The target is a nucleotidyltransferase domain-containing protein from Gemmatimonadota.

Target sequence: MEAVGTGGRRNVTASAPITGIEDRLLEKLTGVFFAYSDLDSVILFGSRATGTASPRSDIDLATRGILSRRRLGRLKLDLEDLDIPQRCDVVALEKVRHEPLKRHIKAVGVTIYRRARVRDRETGQR

Starting minibinder: SEEELIDEIVRMLREKMGPELNEEQAREVLRQLIEETDSMRFVRRNKRLIVSLVAEALRAMAAQ

All structures and binding outcomes here are computed predictions, with no affinity experiments behind them.

Q: What happens with E56D, in the binder's third helix?

A: Predicted affinity decreases. E56 packs against the target's P100 and forms a salt bridge with its R103, whereas the mutant cannot be placed reliably on the target. Aspartate keeps the charge but is one carbon shorter, so reach probably matters here. The starting design remains the current lead.

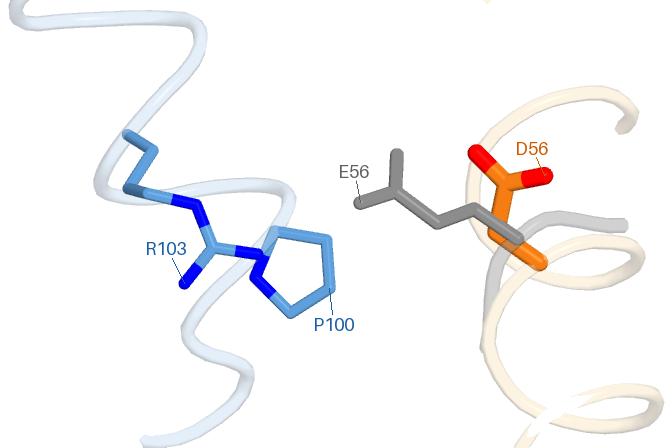
E56D beside target P100 and R103, with the old side chain in gray, the new one in orange and target residues in blue. The close-ups each come from a single predicted structure, whose polar contacts are dashed; the text goes by what most predictions agree on, which may be fewer bonds.

Q: How does L49K, earlier in the same helix, compare?

A: Computed binding goes down sharply. L49 rests against the target's H104, and with lysine there the binder's position becomes uncertain. A flexible, charged side chain is probably a poor substitute for leucine's nonpolar surface against the histidine ring.

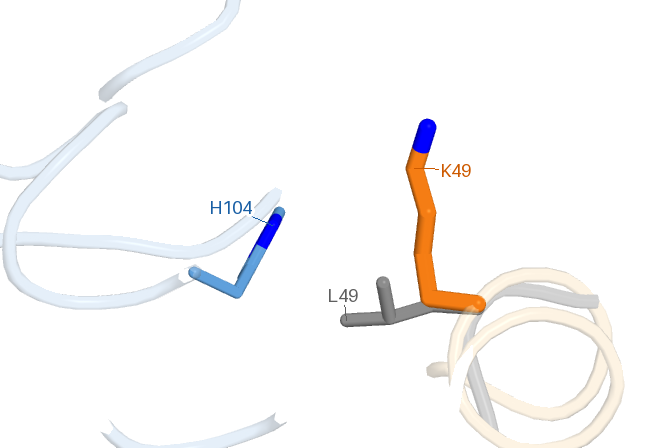
L49K overlaid on the earlier design's pose, with target H104.

Q: What does N46R do, also in the third helix?

A: This design is less likely to bind, by the model. N46 only grazes the target's D60. Arginine might seem a natural partner for that acid, but no dependable binding arrangement emerges. The slight original contact does not explain the loss, though lack of room is one possibility.

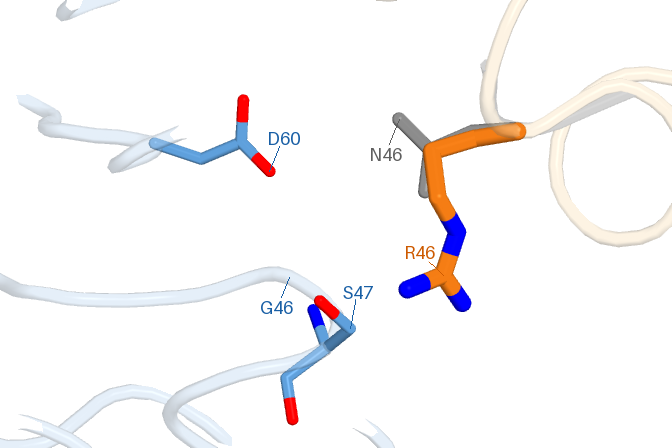
N46R overlaid on the earlier design's pose, with target G46, S47 and D60.

Q: What follows from R41E, a charge reversal near the start of that helix?

A: Predicted affinity falls. R41 forms salt bridges with the target's D58 and D89 and packs against its R87, despite their like charges. The mutant's placement is unclear. Glutamate could suit R87, but it would face two acids, which probably outweighs that benefit.

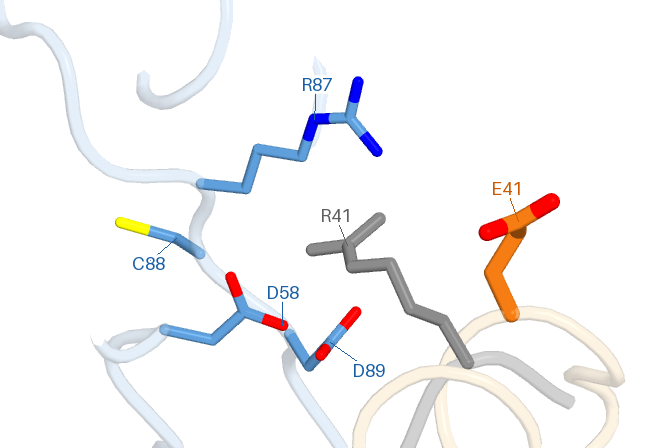
R41E with target D58, R87, C88 and D89.

Q: How does the binder fare with E36T, in its second helix?

A: It is much less likely to bind, by the model. E36 lies against the target's V96 and R97 and hydrogen bonds to the backbone of R97 and H98. With threonine, the model finds no convincing complex. A short, branched side chain probably cannot reach this loop as glutamate does.

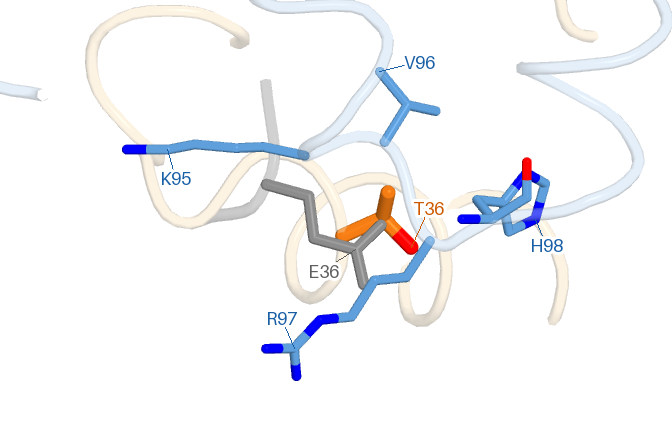
E36T with target K95, V96, R97 and H98.

Q: What about D38W, in the loop between the binder's second and third helices?

A: Computed binding drops steeply. D38 makes a salt bridge with the target's K76, and the tryptophan design has no well-defined position on the target. Losing the charge pair is a plausible cause, and the large ring may also be hard to accommodate.

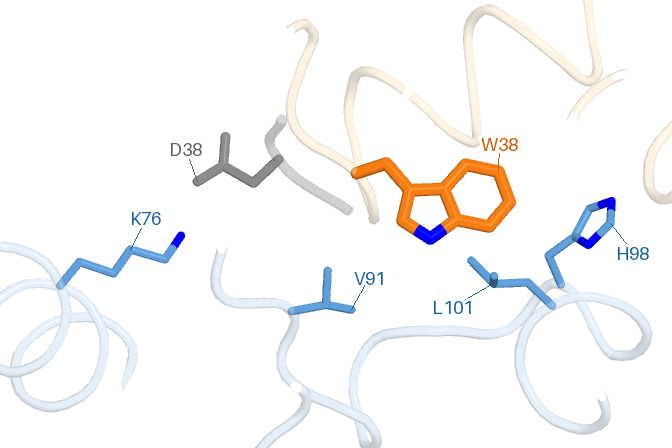
D38W overlaid on the earlier design's pose, with target K76, V91, H98 and L101.

Q: What is the effect of L53M, in the third helix?

A: Predicted affinity decreases greatly. L53 packs against the target's P100 and L101, while the methionine design cannot be placed with confidence. Both side chains are nonpolar, which suggests that this patch depends on leucine's compact, branched shape as well as its greasiness.

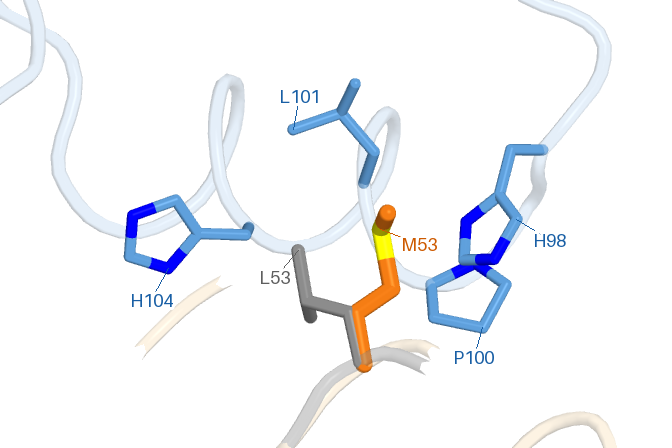
L53M overlaid on the earlier design's pose, with target H98, P100, L101 and H104.

Q: Where does T37V, at the end of the second helix, take the design?

A: Computed binding goes up. T37 packs against the target's V91, whereas V37 only brushes V90, V91 and L101. Elsewhere, the binder's L53 gains a backbone hydrogen bond to target H98. Valine swaps threonine's hydroxyl for a methyl, which may suit these nonpolar neighbors, although such light contacts leave the reason uncertain. The T37V design becomes the current lead.

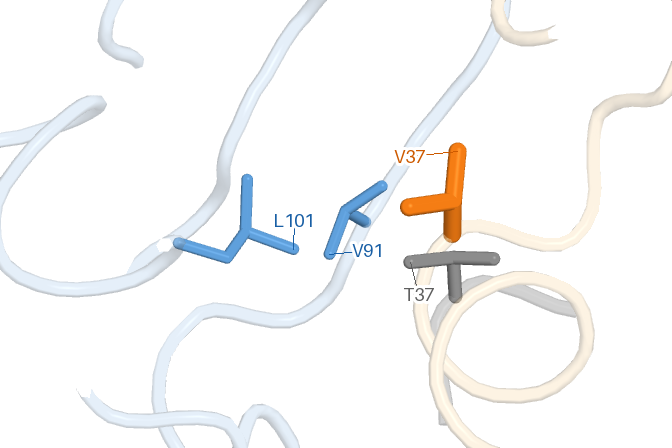
T37V with target V91 and L101.

Q: With V37 in place, what does the loop mutation D38Q do?

A: The design is far less likely to bind, by the model. The current lead pairs D38 with the target's K76, but the glutamine version yields no trustworthy complex. Glutamine is polar and much smaller than tryptophan, yet both are neutral, pointing to the lost negative charge as their shared problem.

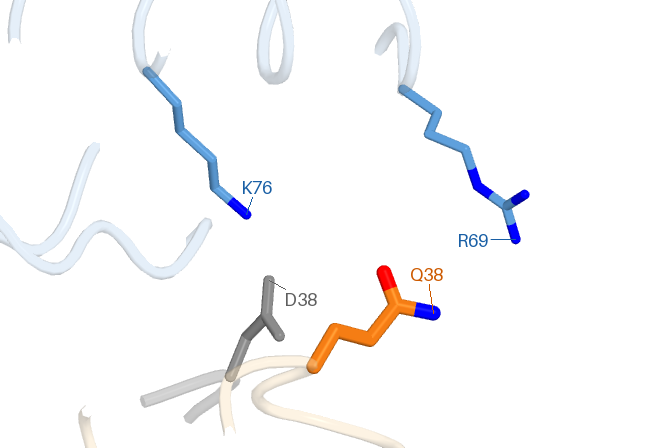
D38Q with target R69 and K76.

Q: How does L53E, in the third helix, measure up?

A: Predicted affinity falls a long way. In the current lead, L53 sits against target P100 and L101 and has its backbone hydrogen bond to H98. The mutant's position is unresolved. Pressing a carboxylate against this nonpolar patch would probably cost it water without supplying a charged partner.

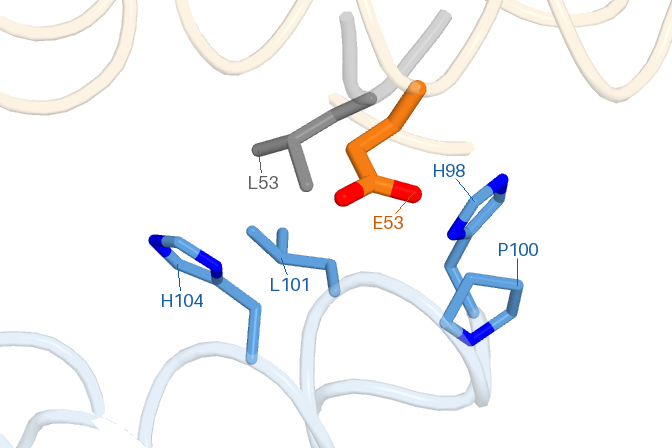
L53E with target H98, P100, L101 and H104.

Q: And L53Y, with an aromatic ring at that position?

A: Computed binding goes far down. No reliable arrangement replaces the one in which L53 meets target P100 and L101. Tyrosine may simply be too large. Taken with methionine and glutamate, it suggests a site that selects closely for both shape and nonpolar character.

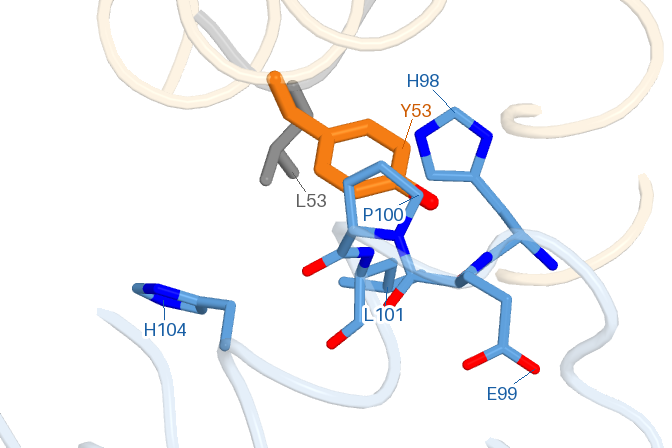
L53Y overlaid on the earlier design's pose, with target H98, E99, P100, L101 and H104.

Q: What comes of E36S, in the second helix?

A: Predicted affinity decreases markedly. E36 still packs on target V96 and R97 and bonds to the backbone of R97 and H98 in the current lead, while the serine design's placement is doubtful. Serine lacks threonine's branch but fares poorly too, so glutamate's length and carboxylate are probably what both are missing.

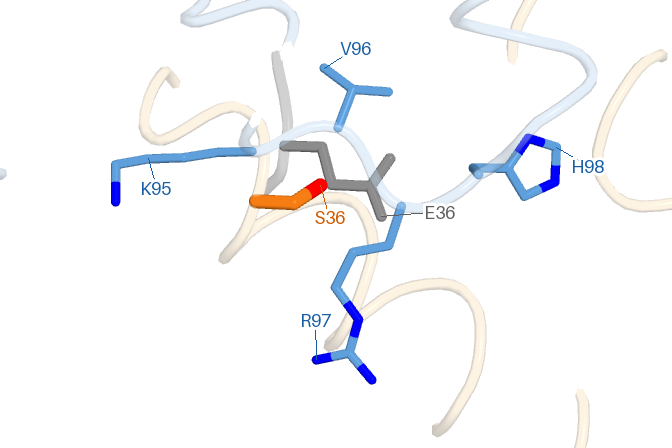
E36S with target K95, V96, R97 and H98.

Q: What changes with A57K, late in the third helix?

A: Predicted affinity increases greatly. In the current lead, A57 makes only faint contact with the target's H98 and P100, whereas K57 packs against both. Lysine's long carbon chain can plausibly lie along these rings while its charged tip stays in water. The current lead now carries T37V and A57K.

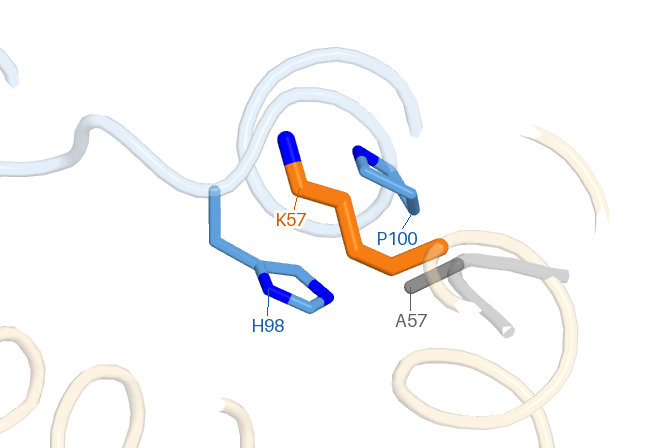
A57K with target H98 and P100.

Q: How does K57H, at the same position, turn out?

A: By the model, it is much less likely to bind. Like K57, H57 packs against target H98 and P100, and it even adds a hydrogen bond to H98. However, the binder loses D38's salt bridge with target K76 and L53's backbone hydrogen bond to H98. The stiffer ring may shift how the binder sits, gaining a local bond at the expense of others.

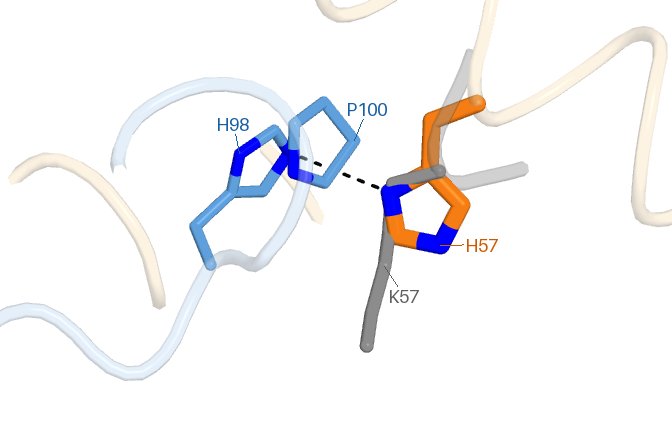
K57H with target H98 and P100.

Q: What does V43I, in the third helix, bring?

A: Computed binding rises. Neither V43 nor I43 touches the target consistently, and the binder loses both L33's packing on target L101 and L53's backbone hydrogen bond to H98. The contacts therefore do not explain the gain, though the extra carbon might improve packing within the binder. V43I joins T37V and A57K in the current lead.

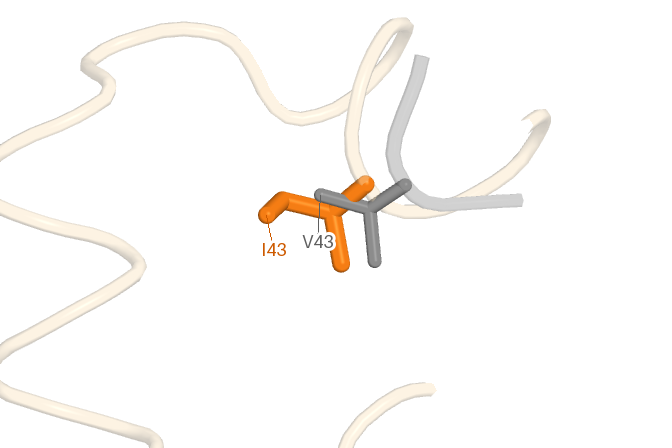
V43I, with no target residue close enough to be drawn.

Q: What happens with L33Y, in the second helix?

A: Predicted affinity drops heavily. L33 packs against the target's H98, and the tyrosine design has no clear binding position. The larger ring may crowd a spot where binder residues 36 and 57 also meet H98. The current lead stays as it is.

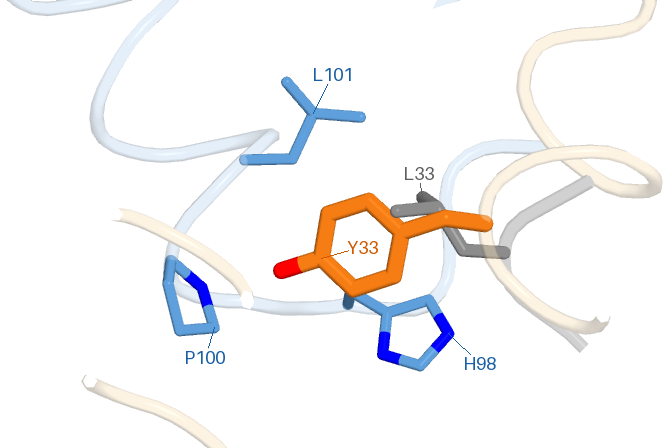
L33Y overlaid on no other mutation, with target H98, P100 and L101.

The best design overall carries T37V, V43I and A57K. It is far more likely to bind than the starting design, by the model, and its interface is predicted with confidence.

Final sequence: SEEELIDEIVRMLREKMGPELNEEQAREVLRQLIEEVDSMRFIRRNKRLIVSLVAEKLRAMAAQ

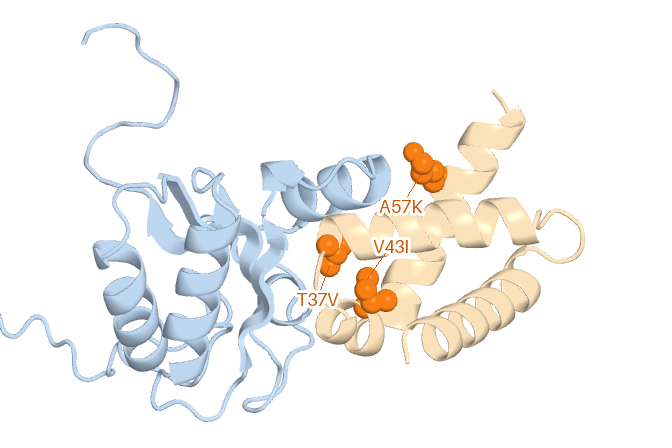
The whole final complex, with the target in pale blue, the binder in pale orange and the side chains that differ from the start as orange spheres.

For the target's stretch from V96 to H104, the predictions favor closely fitted side chains. On the binder, that means leucine at 33 against H98, at 49 against H104, and at 53 against P100 and L101, with lysine at 57 lying along H98 and P100. Glutamates are favored at 36, reaching the backbone of R97 and H98, and at 56, pairing with R103.

Elsewhere, the predictions favor complementary charges: binder D38 for target K76, and binder R41 for target D89. In the final design, R41 also hydrogen bonds to the backbone of target C88. Binder S39 bonds to target D89, F42 packs against F45, D60 and D89, and R45 pairs with D58, although these three binder positions are untested by mutation. Valine at 37 and isoleucine at 43 are preferred despite little or no direct contact.

The predictions argue against shortening either glutamate, neutralizing D38, reversing the charge at 41, or putting arginine at 46 or histidine at 57. They also disfavor replacing the interface leucines, whether with a charged residue at 49 or 53, tyrosine at 33 or 53, or even methionine at 53.